# Substitutions in a minibinder against SPT4

The target was transcription elongation factor SPT4 from Macaca fascicularis, the partner of SPT5 in the DSIF complex. The site comprised an exposed β-strand, a neighbouring helix and loops near both ends of the chain.

Target sequence: ALETVPKDLRHLRACLLCSLVKTIDQFEYDGCDNCDAYLQMKGNREMVYDCTSSSFDGIIAMMSPEDSWVSKWQRVSNFKPGVYAVSVTGRLPQGIVRELKSRGVAYKSRDTAIKT

Starting 83-residue binder: NVFSKEDALNLVRRYEGILSKHPTLRRRMLKQIKEAIDRDPINYSLPFMMKFKDLSEEEREIIISFVRDFAYMYLEKKAAAAQ

Folding the sequences together gives this model.
Amino acid sequence: ALETVPKDLRHLRACLLCSLVKTIDQFEYDGCDNCDAYLQMKGNREMVYDCTSSSFDGIIAMMSPEDSWVSKWQRVSNFKPGVYAVSVTGRLPQGIVRELKSRGVAYKSRDTAIKT
Amino acid sequence: NVFSKEDALNLVRRYEGILSKHPTLRRRMLKQIKEAIDRDPINYSLPFMMKFKDLSEEEREIIISFVRDFAYMYLEKKAAAAQ
Repeated sequence: ALETVPKDLRHLRACLLCSLVKTIDQFEYDGCDNCDAYLQMKGNREMVYDCTSSSFDGIIAMMSPEDSWVSKWQRVSNFKPGVYAVSVTGRLPQGIVRELKSRGVAYKSRDTAIKT
Repeated sequence: NVFSKEDALNLVRRYEGILSKHPTLRRRMLKQIKEAIDRDPINYSLPFMMKFKDLSEEEREIIISFVRDFAYMYLEKKAAAAQ
């Protein structure tokens, strides 16, 4: 639970698969709490850079993902409580996308427009 | 375990000294908090739909800090309820 919340306000990145927001060091130390089985960022700083983006918009305190219209709308209902970006600029590398597809893991870009 | 208006209001109160210096951000945050509560009063999810390029570095830090503090309030409340 504590691992899913950013420890600092600086050096934040958003996971390109699930949009979880943590510091780059947290992603390297703990991996992505939702995606580590697939993206394997733990202990791998290059993978962190490949699978996360420093360019994101919007911010969500998603503390009840299973029971919220926000979680359904953001497609995070099966994910852990945490802080999430609304929109994440960028895409996963094609090699990783192909591996996710081969495992039956749906990938949809989270690079969406925010209307304010 | 239900998100309550008091939790959000208490956190806004703690931020009023800072937010008074950023009135446009304050107004946008309060509007979106109210809309989130009105749409689903039984949830612990608080979205802020804002393009970060439209915010100063200080404003981005304020809103991210707010969201992180709200998440910590939930975790504390959940831990206390488990006792």

All structures and binding changes came from a computational model's assessment of each interface, not from measurement. Each mutant was built on, and compared with, the best design so far, called the baseline.

## P47L + E61D

P47L + E61D left predicted binding about the same. In the binder's strand, Leu47 kept proline's contact with target Ile60 but traded Val70 for Trp73. In helix 3, Asp61 stayed against target Leu9 and added a salt bridge to Arg10. The starting design remained the baseline.

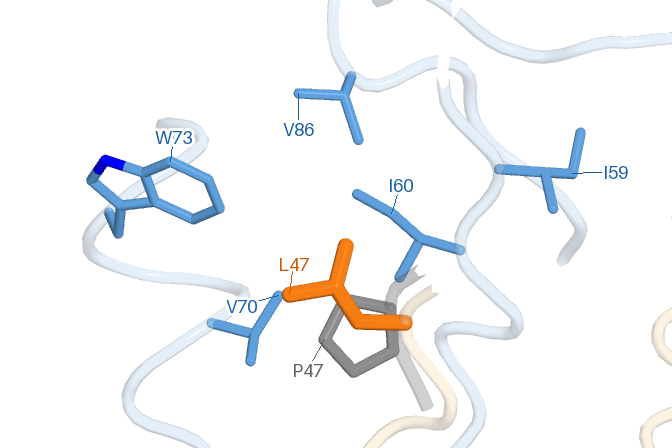
P47L, with the old side chain gray, the new one orange and target residues, including Ile60, Val70 and Trp73, blue. Dashes in these pictures mark polar contacts in a single prediction; some don't hold up in repeat predictions, and the text doesn't count them.

## M50F + E61D + L75Q

M50F + E61D + L75Q was predicted to improve binding and became the baseline. Loop residue Phe50 kept the backbone hydrogen bond to target Gly58, while Gln75 in helix 3 retained target Leu2 but lost Met63. Binder Asp61 and Glu57 both paired with target Arg10. Those salt bridges had also appeared in the previous mutant, so they probably did not explain the gain alone.

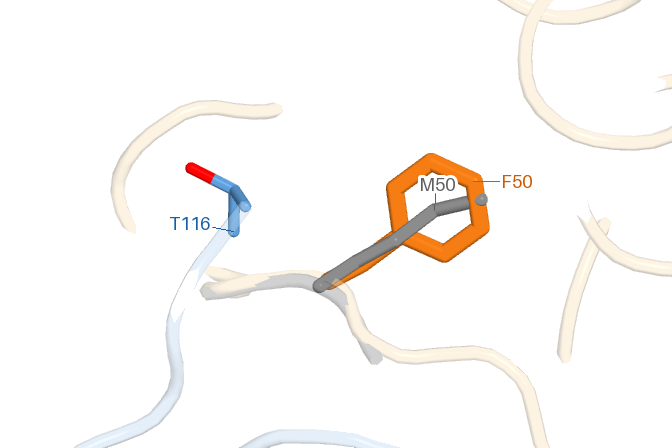
M50F beside target Thr116.

## K51R + R68Y

With K51R + R68Y, the modelled interaction got much weaker. Loop residue 51 left target Ile114 and Thr116 for Val86 and a salt bridge to Asp57. In helix 3, Tyr68 lost arginine's hydrogen bonds to the target backbone at Pro6 and Lys7, bonding to Val21 instead. The binder shifted, and its Leu46 lost the strand pairing with target Ala61, a plausible cost.

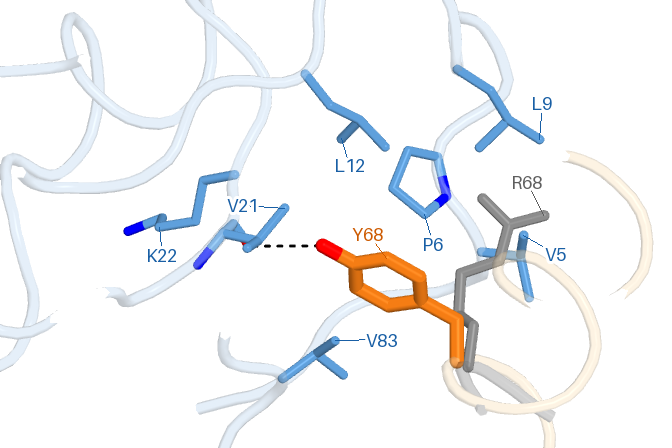
R68Y among target Val5, Pro6, Val21 and Val83.

## R39N + V67I

R39N + V67I came out level in the prediction and was not kept. Asn39 in helix 2 touched target Trp69, as arginine had. In helix 3, the larger Ile67 added target Ile60 to valine's contacts with Ile59, Ala61 and Val83, suggesting room for an extra methyl group but little need for it.

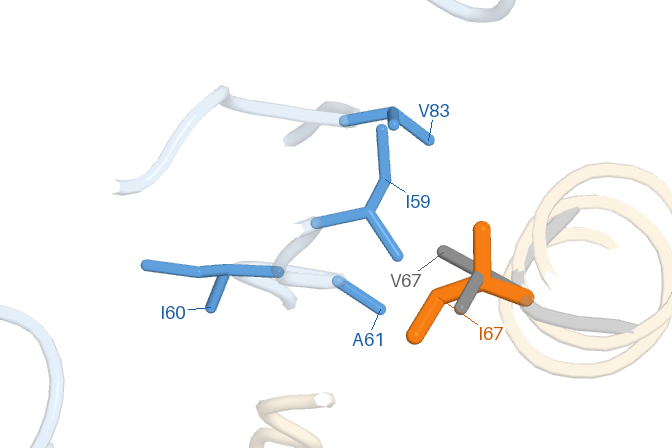
V67I with target Ile59, Ile60, Ala61 and Val83.

## F48L + F70Y

F48L + F70Y was predicted to bind slightly better, and both substitutions were carried forward. Strand residue Leu48 kept the backbone bond to target Ile59 but lost the ring's packing there. Tyr70 in helix 3 lay against target Ala61 and Met63, like phenylalanine. Binder Asn43 and Ser45 gained hydrogen bonds to the target backbone, which may have contributed.

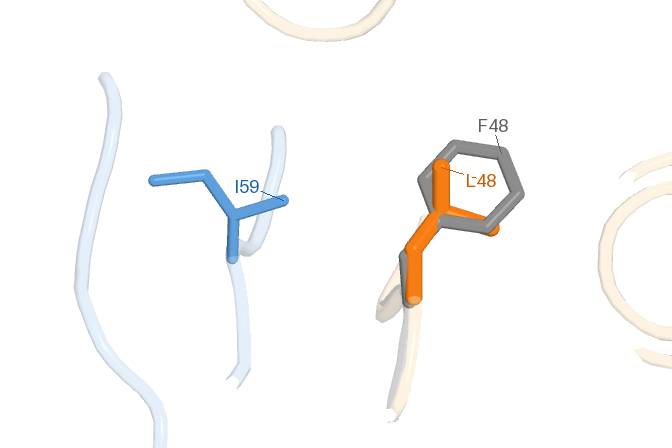
F48L next to target Ile59.

## R39W + D61V + Y70V

R39W + D61V + Y70V was predicted to impair binding. Binder residue 39 moved from target Trp69 to Trp73, while Val70 still reached Ala61 and Met63. Val61 touched target Val5 and Leu9 but could not pair with Arg10. Losing that charge may have mattered, although the three effects were not separated.

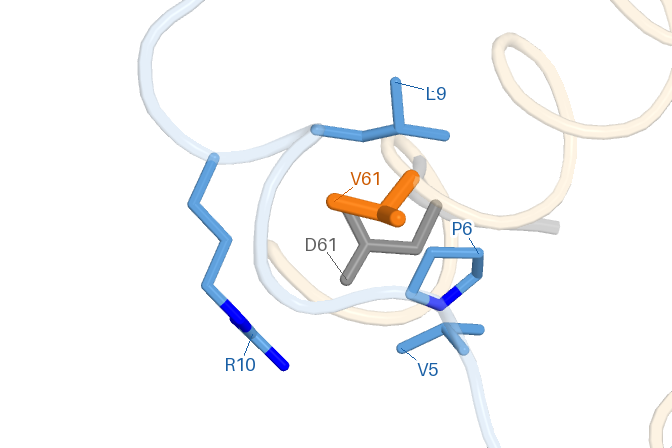
D61V near target Val5, Leu9 and Arg10.

## K51Y + R68W

K51Y + R68W came out behind in the prediction. Tyr51 exchanged lysine's contacts with target Asp57 and Ile114 for Val86. Trp68 spread over a hydrophobic target patch including Leu2, Leu12, Val21 and Val83, and bonded to the backbone of Glu3 instead of Pro6 and Lys7. The binder shifted, and the wider packing apparently did not compensate for what was lost.

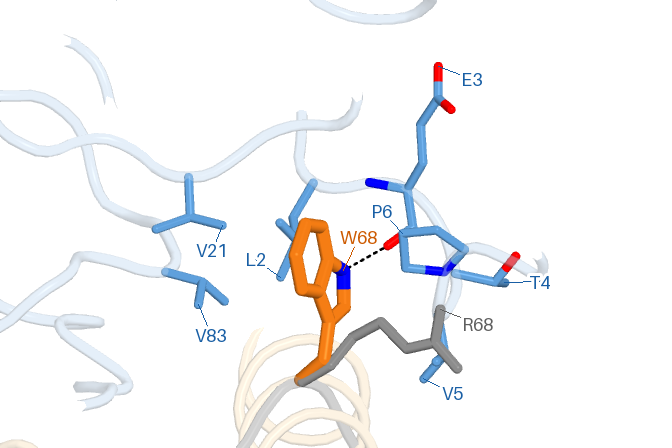
R68W among target Leu2, Glu3, Val5, Pro6, Val21 and Val83.

## P47V + M49R

P47V + M49R made little difference to predicted binding, so the baseline stood. Val47 retained target Val70 and Trp73 and swapped Trp69 for Ile60. In the following loop, Arg49 lost methionine's contact with target Val86 but held Trp73 and Ile114, perhaps through its long aliphatic stem.

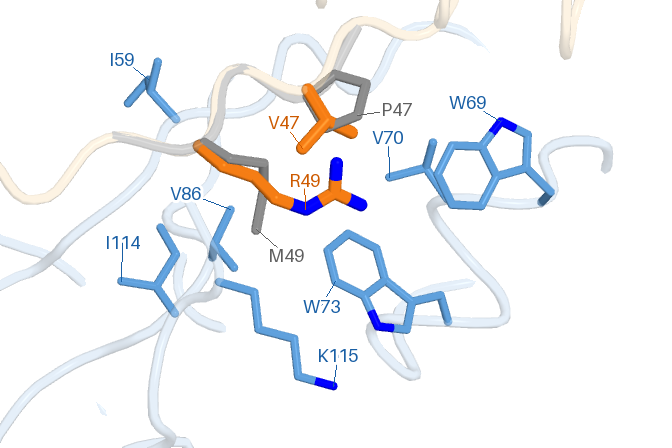
P47V + M49R with target Val70, Trp73, Val86 and Ile114.

## S45A + I63V

By the score, S45A + I63V tied with the baseline and was set aside. Lacking a hydroxyl, strand residue Ala45 lost the hydrogen bond to target Met63, but it touched Met62, and binder Tyr44 gained backbone bonds nearby. Binder position 63, in helix 3, only grazed target Ile59 with either side chain.

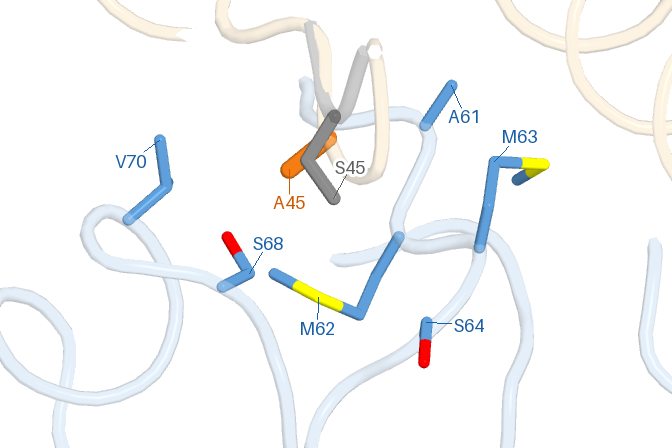
S45A beside target Met62, Met63 and Val70.

## N43Q + M49Q

The modelled interaction held steady with N43Q + M49Q, and neither substitution was retained. Loop residue Gln43 lost asparagine's hydrogen bond to target Asp67 and made only marginal contact. Gln49 kept target Trp73 but gave up Val86 and Ile114, suggesting that those contacts were dispensable here.

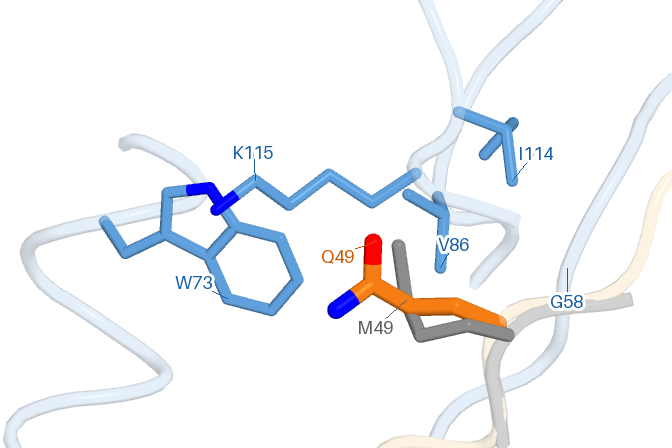
M49Q near target Trp73, Val86 and Ile114.

## N43H + R68I

N43H + R68I was predicted to bind about as well as the baseline, which stayed in place. His43 preserved the hydrogen bond to target Asp67. Ile68 rested on target Val5 and Pro6 without arginine's bonds to the backbone, so those bonds appeared not to be essential.

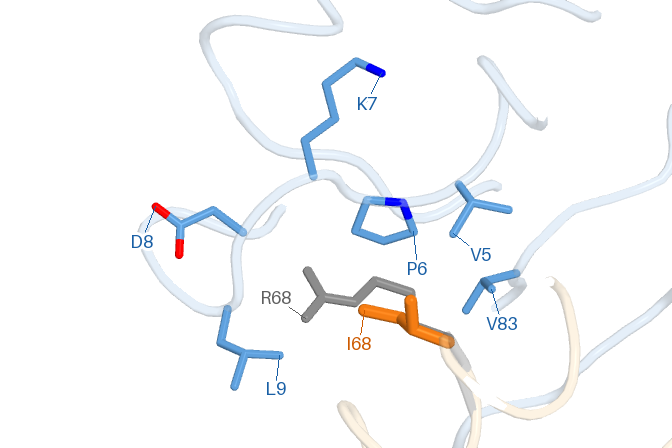
R68I with target Val5, Pro6 and Lys7.

## K53Y + R68V

K53Y + R68V was far inferior by the score. Loop position 53 only brushed the target, at Asp57 before and Ile114 afterwards. Val68 kept just target Pro6, and the binder settled differently. Valine may have been too small to hold this patch, but an effect of Tyr53 could not be excluded.

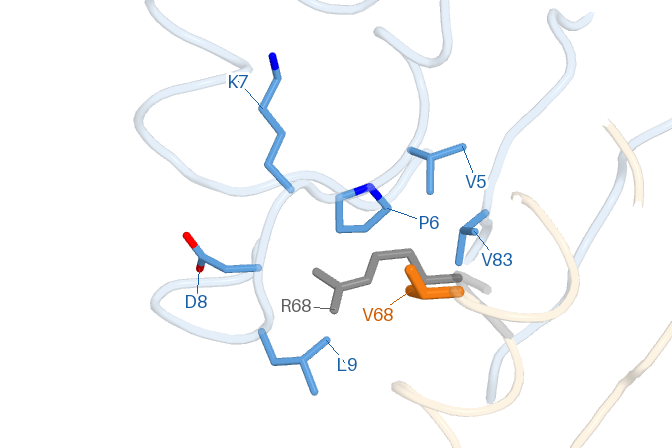
R68V with target Val5, Pro6 and Lys7.

## P41E + P47V

P41E + P47V came out ahead in the prediction and became the baseline. Loop residue Pro41 had made no stable contact, whereas Glu41 hydrogen-bonded to target Ser68 and touched Val70. Val47 kept target Val70 and exchanged Trp69 and Trp73 for Ile60. Binder Tyr44 gained backbone bonds to target Met63 and Ser64. Replacing the prolines may have eased strand pairing, though neither substitution was tested alone.

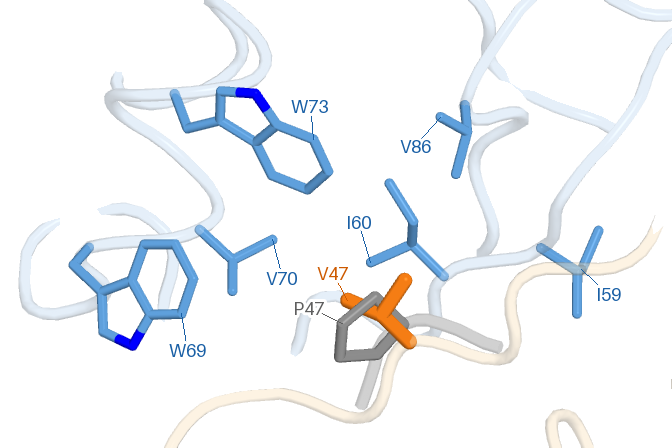
P47V among target Ile60, Trp69, Val70 and Trp73.

## I64L + Y70L

I64L + Y70L, both in helix 3, was predicted to bind worse. Leu64 kept target Leu9 and Leu12 and added Ile59, while Leu70 held target Met63 but lost Ala61. As in the mutant containing Y70V, removing the ring accompanied a decline, hinting that an aromatic suited this surface.

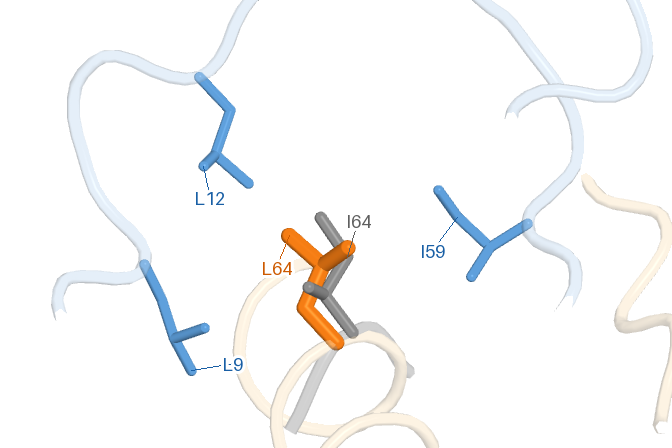
I64L beside target Leu9, Leu12 and Ile59.

## Y44S + F50M + D61E

Predicted binding was essentially unchanged by Y44S + F50M + D61E, which was not adopted. Loop residue Ser44 lost tyrosine's packing against target Ser64, Asp67 and Ser68, yet both it and binder Met50 kept their backbone bonds, which need no particular side chain. Glu61 maintained the salt bridge to target Arg10.

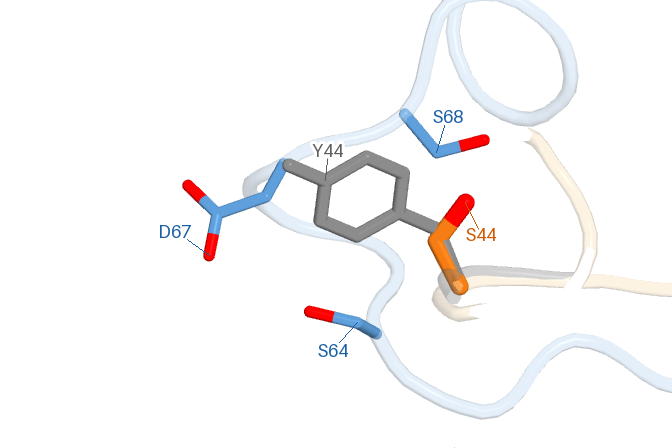
Y44S with target Ser64, Asp67 and Ser68.

## E57W + R68W

E57W + R68W was on a par with the baseline by the score and did not replace it. Trp57 in helix 3 touched target Arg10 without glutamate's salt bridge. Trp68 lost the bond to target Pro6 but reached Leu12, Val21 and Val83. The added packing may have offset the lost polar contacts.

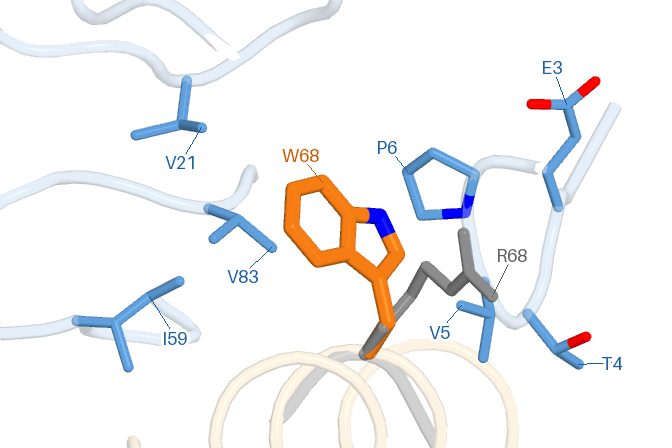
R68W among target Thr4, Val5, Pro6, Val21 and Val83.

## Y44S + D61E

Y44S + D61E left the modelled interaction much as it was and was not kept. Ser44 again preserved the backbone bonds, and Glu61 the salt bridge to target Arg10. Binder Glu41 again lost its contacts, which therefore seemed optional. The similar result with F50M included suggested little preference between phenylalanine and methionine at binder position 50.

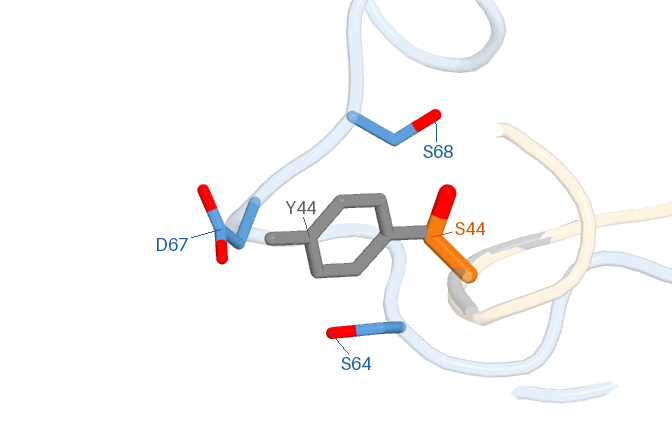
Y44S near target Ser64, Asp67 and Ser68.

## L46Y + Y72W

L46Y + Y72W weakened the modelled interaction. Strand residue Tyr46 kept leucine's backbone bond to target Ala61. In helix 3, residue 72 moved from target Val5 to the terminal Ala1, and binder Ala71 lost target Met63. The extra bulk at either position may have disturbed the seating of the helix.

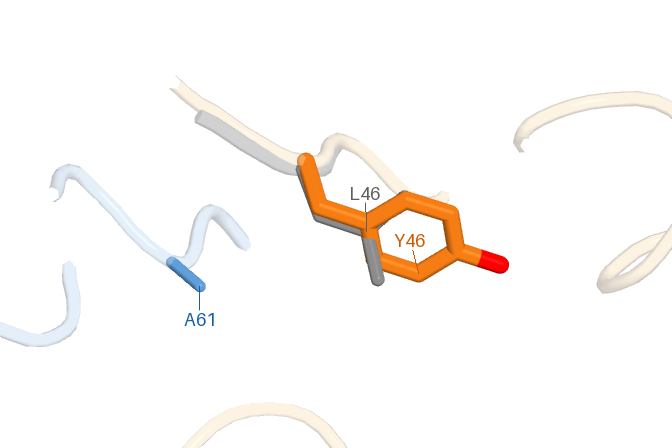
L46Y next to target Ala61.

## The resulting design

The best design overall was the P41E + P47V mutant, which also carried F48L + M50F + E61D + F70Y + L75Q. It was predicted to bind far better than the start, with a confidently modelled interface.

Final sequence: NVFSKEDALNLVRRYEGILSKHPTLRRRMLKQIKEAIDRDEINYSLVLMFKFKDLSEEERDIIISFVRDYAYMYQEKKAAAAQ

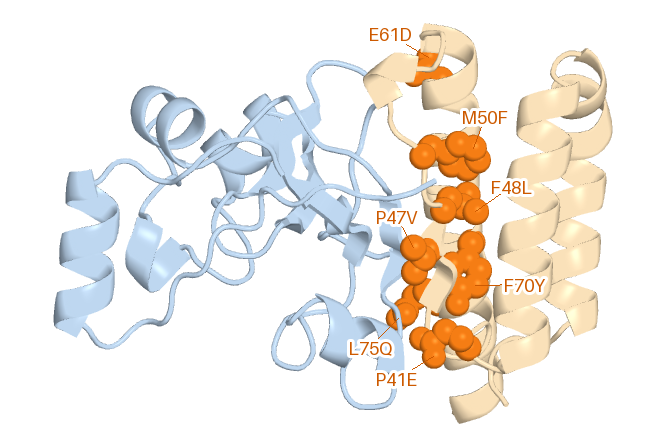
The final complex, with the target pale blue, the binder pale orange and side chains that differ from the start as orange spheres.

## What the predictions favored

The predictions favored backbone pairing between binder residues 44, 46, 48 and 50 and the target stretch from Gly58 to Ser64. Side chains at 44, 48 and 50 could vary, and replacing the prolines at 41 and 47 together helped. Binder Val47, Met49 and Phe52 supplied hydrophobic packing alongside, although 49 also accepted long polar residues.

On helix 3, the favored pattern was aliphatic residues at 64 and 67 against target Leu9, Leu12, Ile59 and Val83, an aromatic at 70 over target Ala61 and Met63, and either acid at 61 facing target Arg10. Binder position 68 accommodated arginine, isoleucine or tryptophan, depending on the accompanying substitutions.

The predictions argued against changing 68 together with binder Lys51 or Lys53, which displaced the binder each time. They also disfavored combinations that removed the ring at 70, with or without the acid at 61, or that enlarged 46 and 72 together.